# Fitting a helical minibinder to a Paraburkholderia tail assembly chaperone

The starting design is a 65-residue, three-helix minibinder with no reliably predicted seat on its target, a tail assembly chaperone from Paraburkholderia (possibly one domain of it). Nothing here is measured: structures and effects on binding all come from computation.

Target sequence: MPYVLAKNPTFTTLVRVVEPGTADDGSLETHEFTAEFKRLKRDEAEALMKSGQLAYVVLADVLVGWSGLKGEDGAVLPFTTQYRDALLQIPHAIVALWDAFLLNTSGAARKN

Starting design: STKEILSDLLLDLLMIIQAMRMAGESDEATKAEMRKAVEEFHEKYGASKKKLEGVLENVIDEEFN

A model of the two together, with the target as the first chain:
């Protein structure tokens, strides 16, 4: 498939939300879903990183879809601005989304 | 509460990992910063060192292994 320079490119990636387990013993629970983000060009991503904006403010702009996200009743939640904003009120979700977005936006292989 | 302290530590550890990766720091430097956070939580809140280190070990396993 030839590479196409898209007007509004996006990417999808797995998001792993890590939360404390129900026991008070340091156990963790991991919850996964697929998120779709705007694909920023390198200069846009660099400017964003220097801007000082809060992660959830940036995420409200760049998070444009998801699949596999489920509500309390186990039903898949559609992507809406209302559900997006509710997700972005959850600190562990913000950290997971931000990590997934930055990892895929930096463009660099891991160097650690 | 213990649950709240463990949740706050988990958030701090995940944020440390994110920040250190963004700065291009090594995994070992990252783990050193994470161990500092565990010691600070133990000192400030008096939470069980065993439980705090349990969170640390589980995060290391999840994020580095």
């Amino acid at each position: 498939m030839p590479y196409v320079l898209a007007k509004n490119p996006t990417f999808t990636t797995l998001v792993r939300v890590v939360e404390p387990g129900t026991a008070d013993d340091g156990s963790l629970e991991t919850h996964e879903f697929t998120a779709e983000f705007k694909r920023l060009k390198r200069d846009e991503a660099e400017a964003l990183m220097k801007s000082g904006q809060l992660a959830y403010v940036v995420l409200a702009d760049v998070l444009v879809g998801w699949s596999g996200l489920k509500g309390e009743d186990g039903a898949v939640l559609p992507f809406t601005t209302q559900y997006r904003d509710a997700l972005l009120q959850i600190p562990h979700a913000i950290v997971a989304l931000w990590d997934a977005f930055l990892l895929n936006t930096s463009g660099a292989a891991r160097k650690n | 509460s213990t649950k709240e302290i463990l949740s706050d530590l988990l958030l701090d550890l995940l944020m440390i990992i994110q920040a250190m990766r963004m700065a291009g720091e090594s995994d070992e430097a990252t783990k050193a910063e994470m161990r500092k956070a565990v010691e600070e939580f133990h000192e400030k809140y008096g939470a069980s060192k065993k439980k705090l280190e349990g969170v640390l070990e589980n995060v290391i396993d999840e994020e580095f292994n």

Each candidate is made from, and compared with, the template: the best design so far. Mutations are always in the binder. Where a design's pose is uncertain, its residues cannot be assigned contacts.

## 1. Positions 55 and 62

The first candidate changes valine 55 to arginine and glutamate 62 to threonine, both in helix 3 and without established partners. By the model's reckoning, it binds about as well as the template, which stays. Arg55 rests on target Gly26 and Leu28, while Thr62 grazes target Arg16, Val18, Leu28 and Thr30, to no evident advantage.

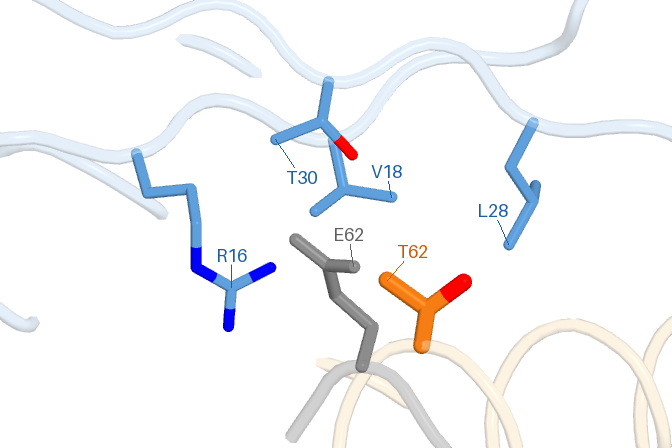
Glutamate 62 (old side chain, gray) to threonine (new, orange), with target Arg16, Val18, Leu28 and Thr30 (blue). In every panel, a dashed line is a polar contact in that particular model; the discussion ignores those that don't recur across predictions.

## 2. Position 11

The mutation is leucine 11 to methionine, in helix 1. The prediction is weakened binding relative to the template. The pose remains unresolved, so contacts offer no explanation.

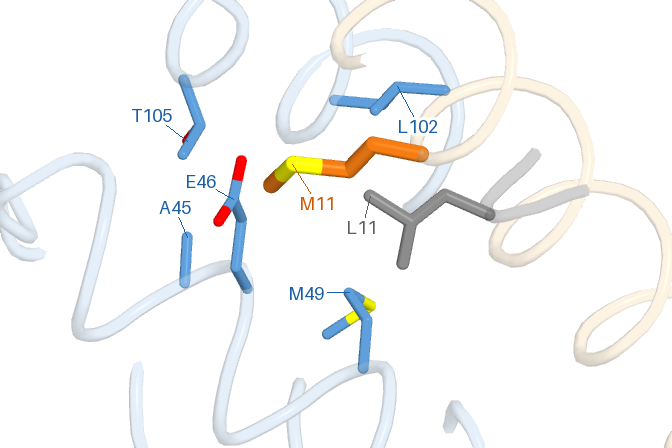
Leucine 11 to methionine, old binder overlaid on the new pose, with target Met49 and Leu102.

## 3. Positions 22 and 62

For methionine 22 to arginine in helix 1, with glutamate 62 to isoleucine, predicted binding is lower. No clear placement emerges, and neither mutation can be blamed alone.

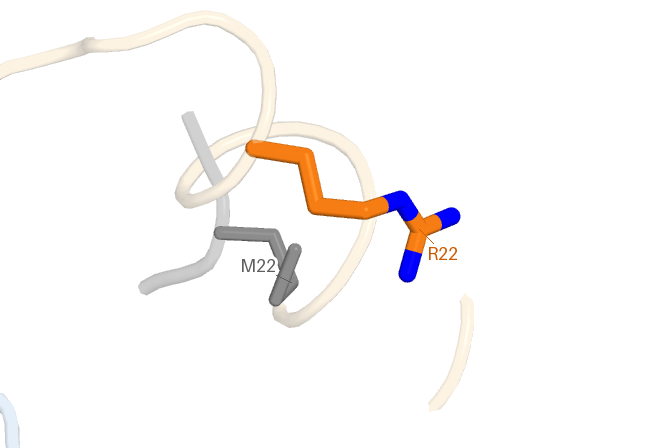
Methionine 22 to arginine, old binder overlaid on the new pose.

## 4. Positions 18, 26 and 63

Assuming the binder changes glutamine 18 to lysine (helix 1), serine 26 to tyrosine (a loop) and glutamate 63 to tryptophan (helix 3), the complex is expected to be less stable. Its geometry is too uncertain to suggest why.

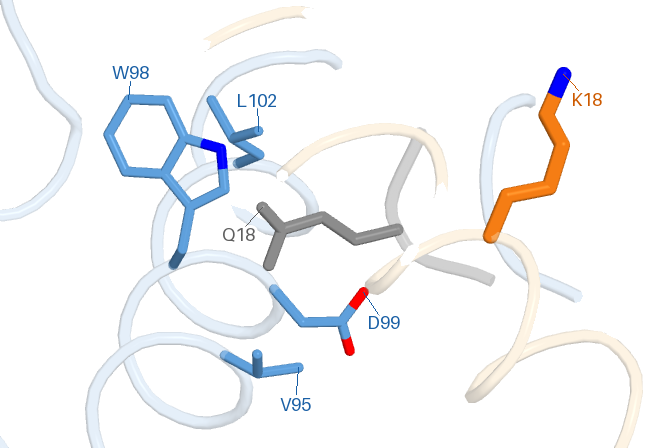
Glutamine 18 to lysine, with target Val95, Trp98, Asp99 and Leu102.

## 5. Positions 10, 11 and 62

This candidate combines leucine 10 to alanine, leucine 11 to valine and glutamate 62 to leucine. The model reckons it a weaker binder than the template. Shortening two helix 1 leucines removes nonpolar surface, but no dependable pose ties that to the loss.

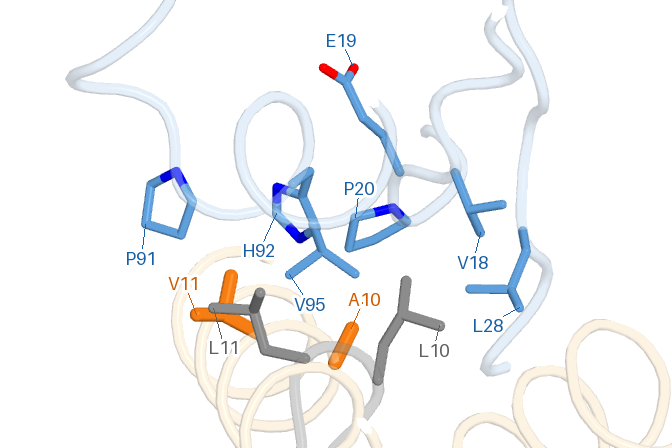
Leucine 10 to alanine and leucine 11 to valine, with target Val18, Pro20, Pro91 and His92.

## 6. Positions 10 and 25

Leucine 10 to tyrosine comes with a loop mutation, glutamate 25 to leucine. The computed verdict is weakened binding, with no settled interface to account for it.

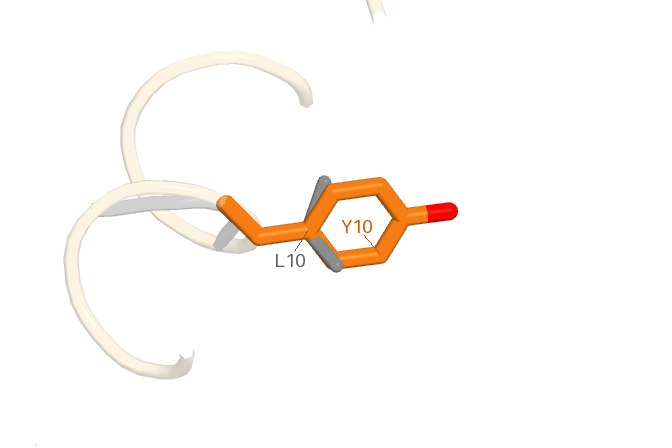
Leucine 10 to tyrosine, old binder superposed on the new pose.

## 7. Position 55

For valine 55 to arginine alone, predicted binding is lower and the placement uncertain. Comparison with candidate 1 suggests that Thr62 offsets the arginine's cost there.

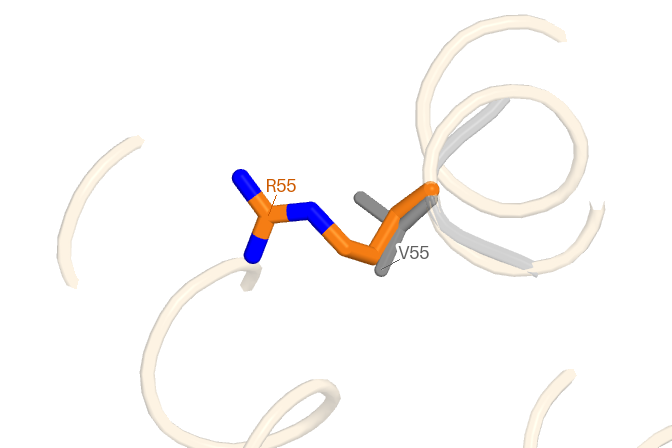
Valine 55 to arginine, old binder superposed on the new pose.

## 8. Positions 3 and 10

If helix 1 changes lysine 3 to tyrosine and leucine 10 to lysine, the modelled complex becomes less stable. No trustworthy contacts distinguish the two effects.

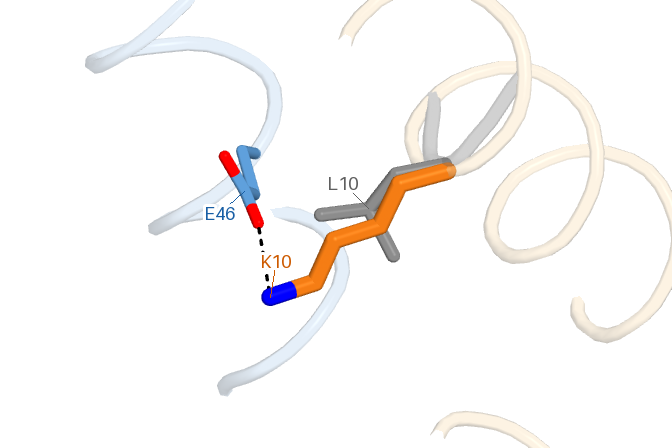
Leucine 10 to lysine, old binder overlaid on the new pose, with target Glu46.

## 9. Positions 6, 21 and 58

Leucine 6 to arginine and arginine 21 to glutamine in helix 1 accompany asparagine 58 to phenylalanine in helix 3. By the model's estimate, this is a weaker binder. It finds no definite seat, leaving the cause open.

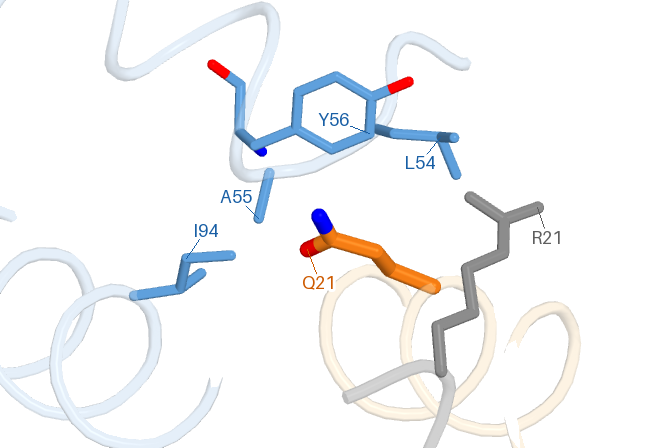
Arginine 21 to glutamine, old binder overlaid on the new pose, with target Leu54, Ala55, Tyr56 and Ile94.

## 10. Position 62

The mutation is glutamate 62 to alanine. The prediction is essentially unchanged binding, and the template stays. Removing this charge is apparently not enough to settle the pose.

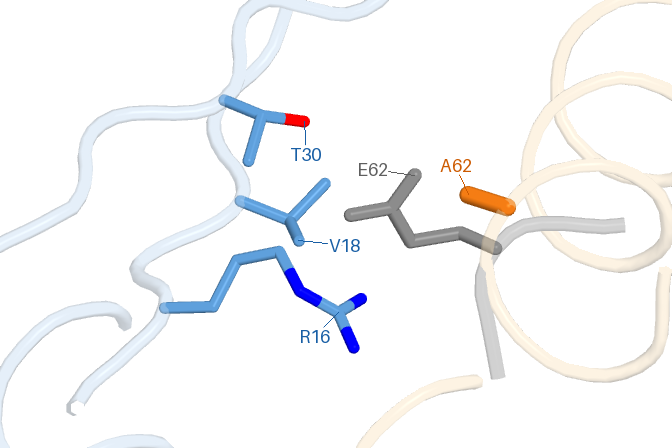
Glutamate 62 to alanine, with target Arg16, Val18 and Thr30.

## 11. Position 10

For leucine 10 to tyrosine alone, computed binding is lower. The aromatic side chain is thus unfavorable even without candidate 6's loop mutation, though the unresolved pose cannot show why.

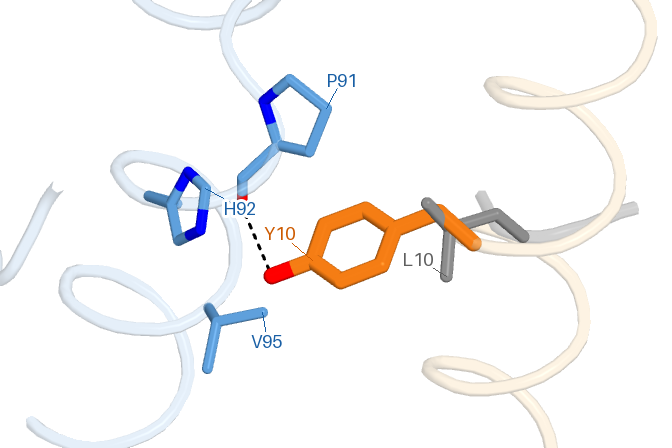
Leucine 10 to tyrosine, old binder overlaid on the new pose, with target Pro91, His92 and Val95.

## 12. Positions 24 and 62

Given glycine 24 to asparagine in a loop and glutamate 62 to glutamine, the complex is expected to be less stable. There are no reliable contacts to interpret.

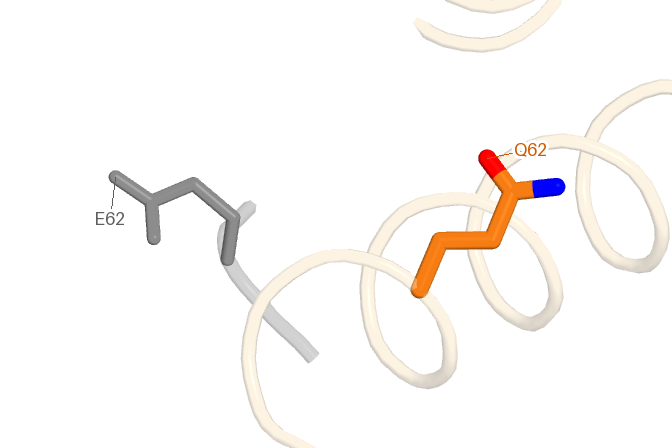
Glutamate 62 to glutamine, old binder superposed on the new pose.

## 13. Position 54

This candidate changes glycine 54 to asparagine, at a helix 3 site with no established contact. By the model's reckoning, it is a far stronger binder, and it becomes the template.

Asn54 hydrogen-bonds to the backbone of target Asp25 and lies against target Gly26. An amide suits a loop whose backbone groups are free to take partners, and this bond plausibly fixes the binder's position. Replacing a flexible glycine may also steady the helix.

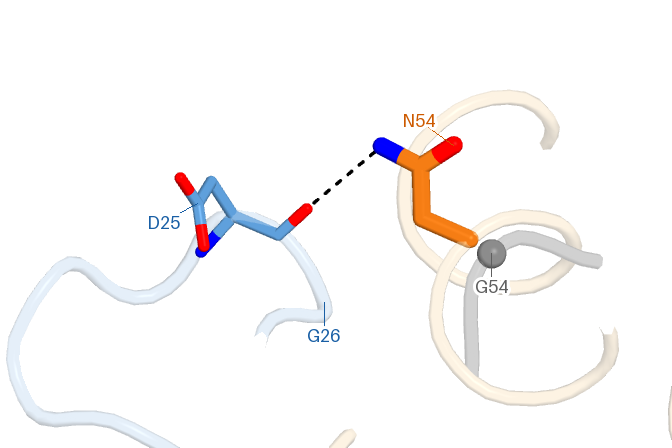
Glycine 54 to asparagine, with target Asp25 and Gly26.

## 14. Positions 13, 18 and 63

The mutations are leucine 13 to methionine, glutamine 18 to arginine and glutamate 63 to tyrosine. In the template, Leu13 has no lasting target contact, Gln18 leans on target Trp98, and Glu63 forms a salt bridge with target Arg16. The computed verdict is improved binding, and all three carry forward.

Arg18 keeps the Trp98 contact, adding a hydrogen bond to the backbone of target Val95 and a salt bridge with target Asp99. Tyr63 gives up the ion pair to lie against target Val18, while Met13 stays disengaged. Binder Leu14 replaces Leu11 and Met15 against target Val95, and binder Met22 leaves target Leu102. Arginine's combination of packing and polar bonding is a plausible contributor, but its share is not isolated.

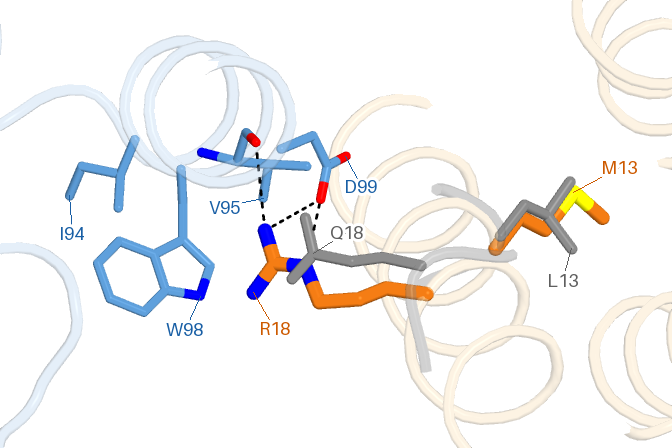
Glutamine 18 to arginine and leucine 13 to methionine, with target Ile94, Val95, Trp98 and Asp99.

## 15. Positions 11, 54 and 59

This candidate joins leucine 11 to valine, asparagine 54 to arginine and valine 59 to phenylalanine. Leu11 sits against target Pro91 and His92, Asn54 holds target Asp25 and Gly26, and Val59 brushes target Leu28. For this combination, predicted binding is far lower. The defined pose disappears. Losing the asparagine's hydrogen bond may matter, as may the shorter Val11 or bulkier Phe59.

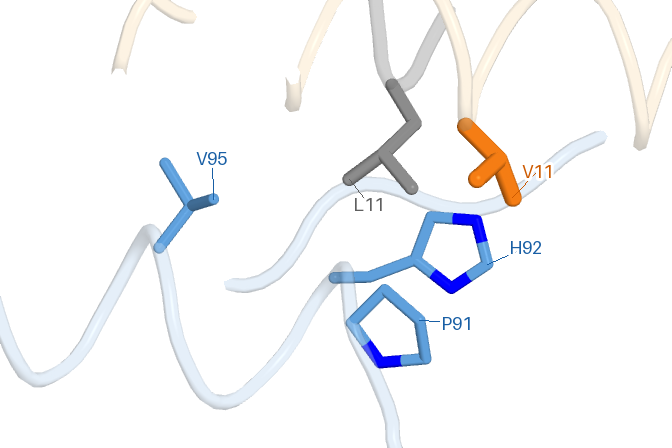
Leucine 11 to valine, with target Pro91, His92 and Val95.

## 16. Position 18

Arginine 18 to tryptophan replaces the side chain that engages target Val95, Trp98 and Asp99. Assuming the binder acquires it, the modelled complex is less stable. Trp18 lies against target Trp98 and Leu102, and binder Met15 regains target Val95, but the hydrogen bond and salt bridge are gone. Extra nonpolar contact apparently cannot repay their loss.

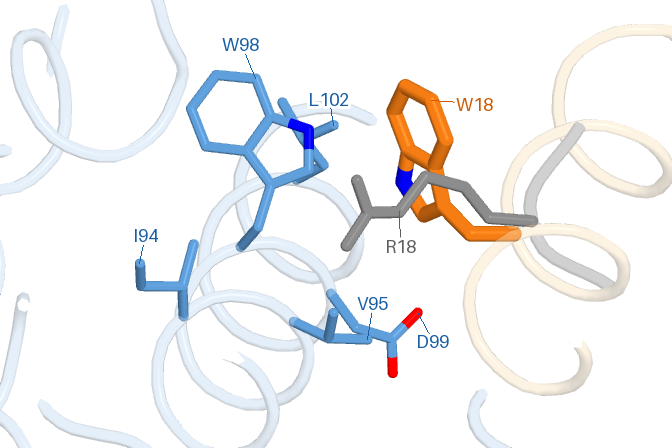
Arginine 18 to tryptophan, with target Val95, Trp98, Asp99 and Leu102.

## 17. Positions 25 and 62

Glutamate 25 to lysine alters a loop residue with no persistent target contact, while glutamate 62 to isoleucine replaces a salt-bridge partner of target Arg16. The model reckons this candidate a stronger binder, and it becomes the template.

Ile62 settles on target Val18 and Leu28, Lys25 remains unengaged, and a backbone hydrogen bond between binder Ser7 and target His92 is lost. Covering these nonpolar strand residues may be worth more than the ion pair, although Lys25 could help through overall charge. Ile62 also occurs in the unfavorable candidate 3, so any benefit seems to depend on the surrounding sequence.

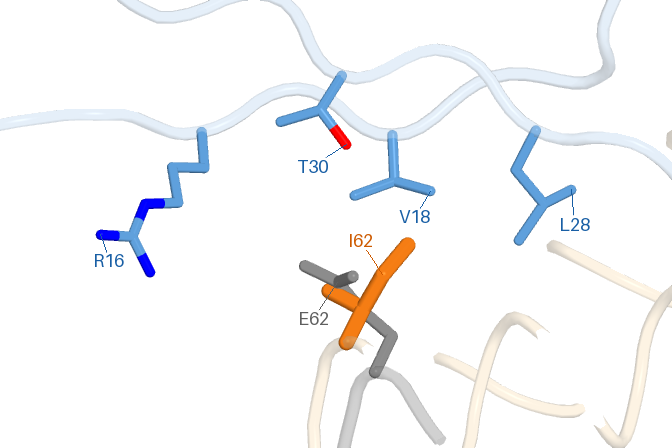
Glutamate 62 to isoleucine, with target Arg16, Val18, Leu28 and Thr30.

## 18. Positions 3, 18 and 62

The mutations are lysine 3 to methionine, arginine 18 to lysine and isoleucine 62 to proline. Lys3 pairs with target Asp24, Arg18 holds the target helix around Trp98, and Ile62 covers target Val18 and Leu28. The prediction is greatly weakened binding, with no dependable pose. Methionine cannot form a salt bridge, lysine offers fewer hydrogen bonds than arginine, and proline tends to disrupt helices, so each could contribute.

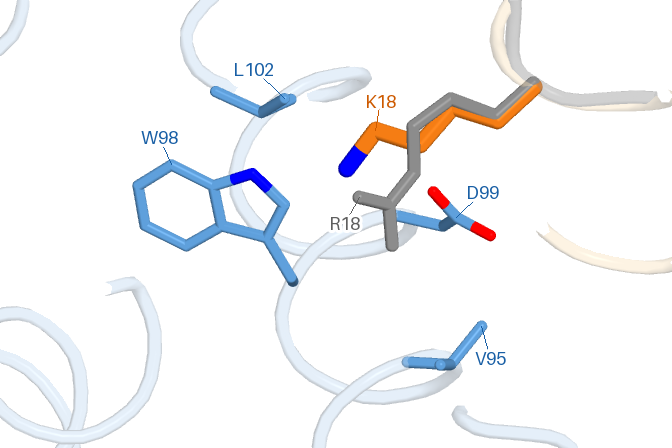
Arginine 18 to lysine, candidate overlaid on the template's pose, with target Val95, Trp98, Asp99 and Leu102.

## 19. Positions 10 and 18

Leucine 10 to valine accompanies arginine 18 to lysine. Leu10 nestles among target Val18, Glu19, Pro20, Leu28 and His92, while Arg18 engages target Val95, Trp98 and Asp99. For this pair, predicted binding is far lower.

Val10 reaches only target Pro20 and His92, and Lys18 retains only target Trp98. Binder Ile62 loses target Leu28, although binder Ser7 gains target Pro20 and recovers its backbone hydrogen bond to His92. Valine seems too short, and positive charge alone seems not to reproduce arginine's bonding, but the two costs cannot be separated.

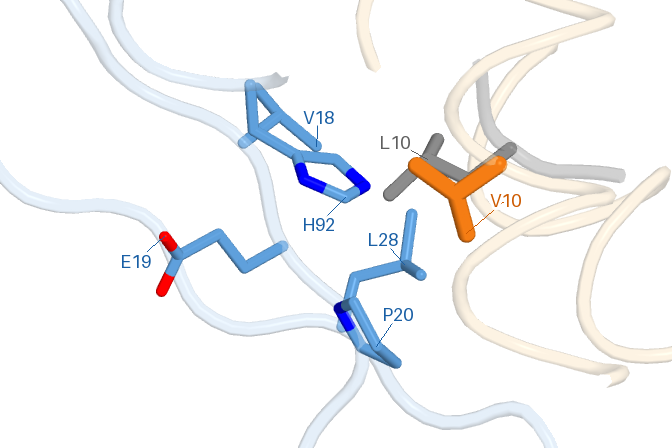
Leucine 10 to valine, with target Val18, Glu19, Pro20, Leu28 and His92.

## The resulting design

Candidate 17 is the best overall, with a confidently modelled interface and far better predicted binding than the start. It carries Met13, Arg18, Lys25, Asn54, Ile62 and Tyr63.

Final sequence: STKEILSDLLLDMLMIIRAMRMAGKSDEATKAEMRKAVEEFHEKYGASKKKLENVLENVIDIYFN

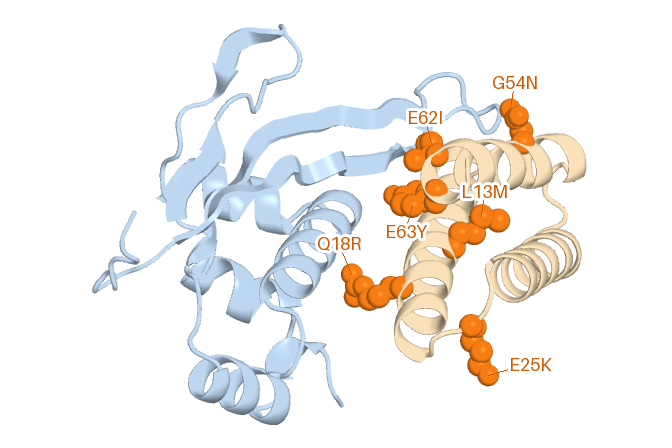
The final complex, target pale blue and binder pale orange, with side chains that differ from the start as orange spheres.

## What the target wants

Along the target's Asp24 to Gly26 loop, the predictions favor polar partners. Binder Asn54 has the clearest support, as a single mutation with a large effect. Binder Lys51 and Asn58 also bond to the loop's backbone, Lys3 pairs with target Asp24, and binder Leu6 and Val55 add packing.

Over target Val18, Pro20 and Leu28, they favor nonpolar coverage by binder Leu10, supported by Ile62 and Tyr63. Against the target helix, they favor binder Leu11 and Leu14, with Arg18 supplying packing, a backbone hydrogen bond and a salt bridge together.

The predictions discourage tryptophan at binder position 18 and, in the starting sequence, Tyr10, Met11 and Arg55. Lys18, Arg54, Pro62 and shorter side chains at binder positions 10 and 11 also look best avoided, though that evidence comes only from combined mutations.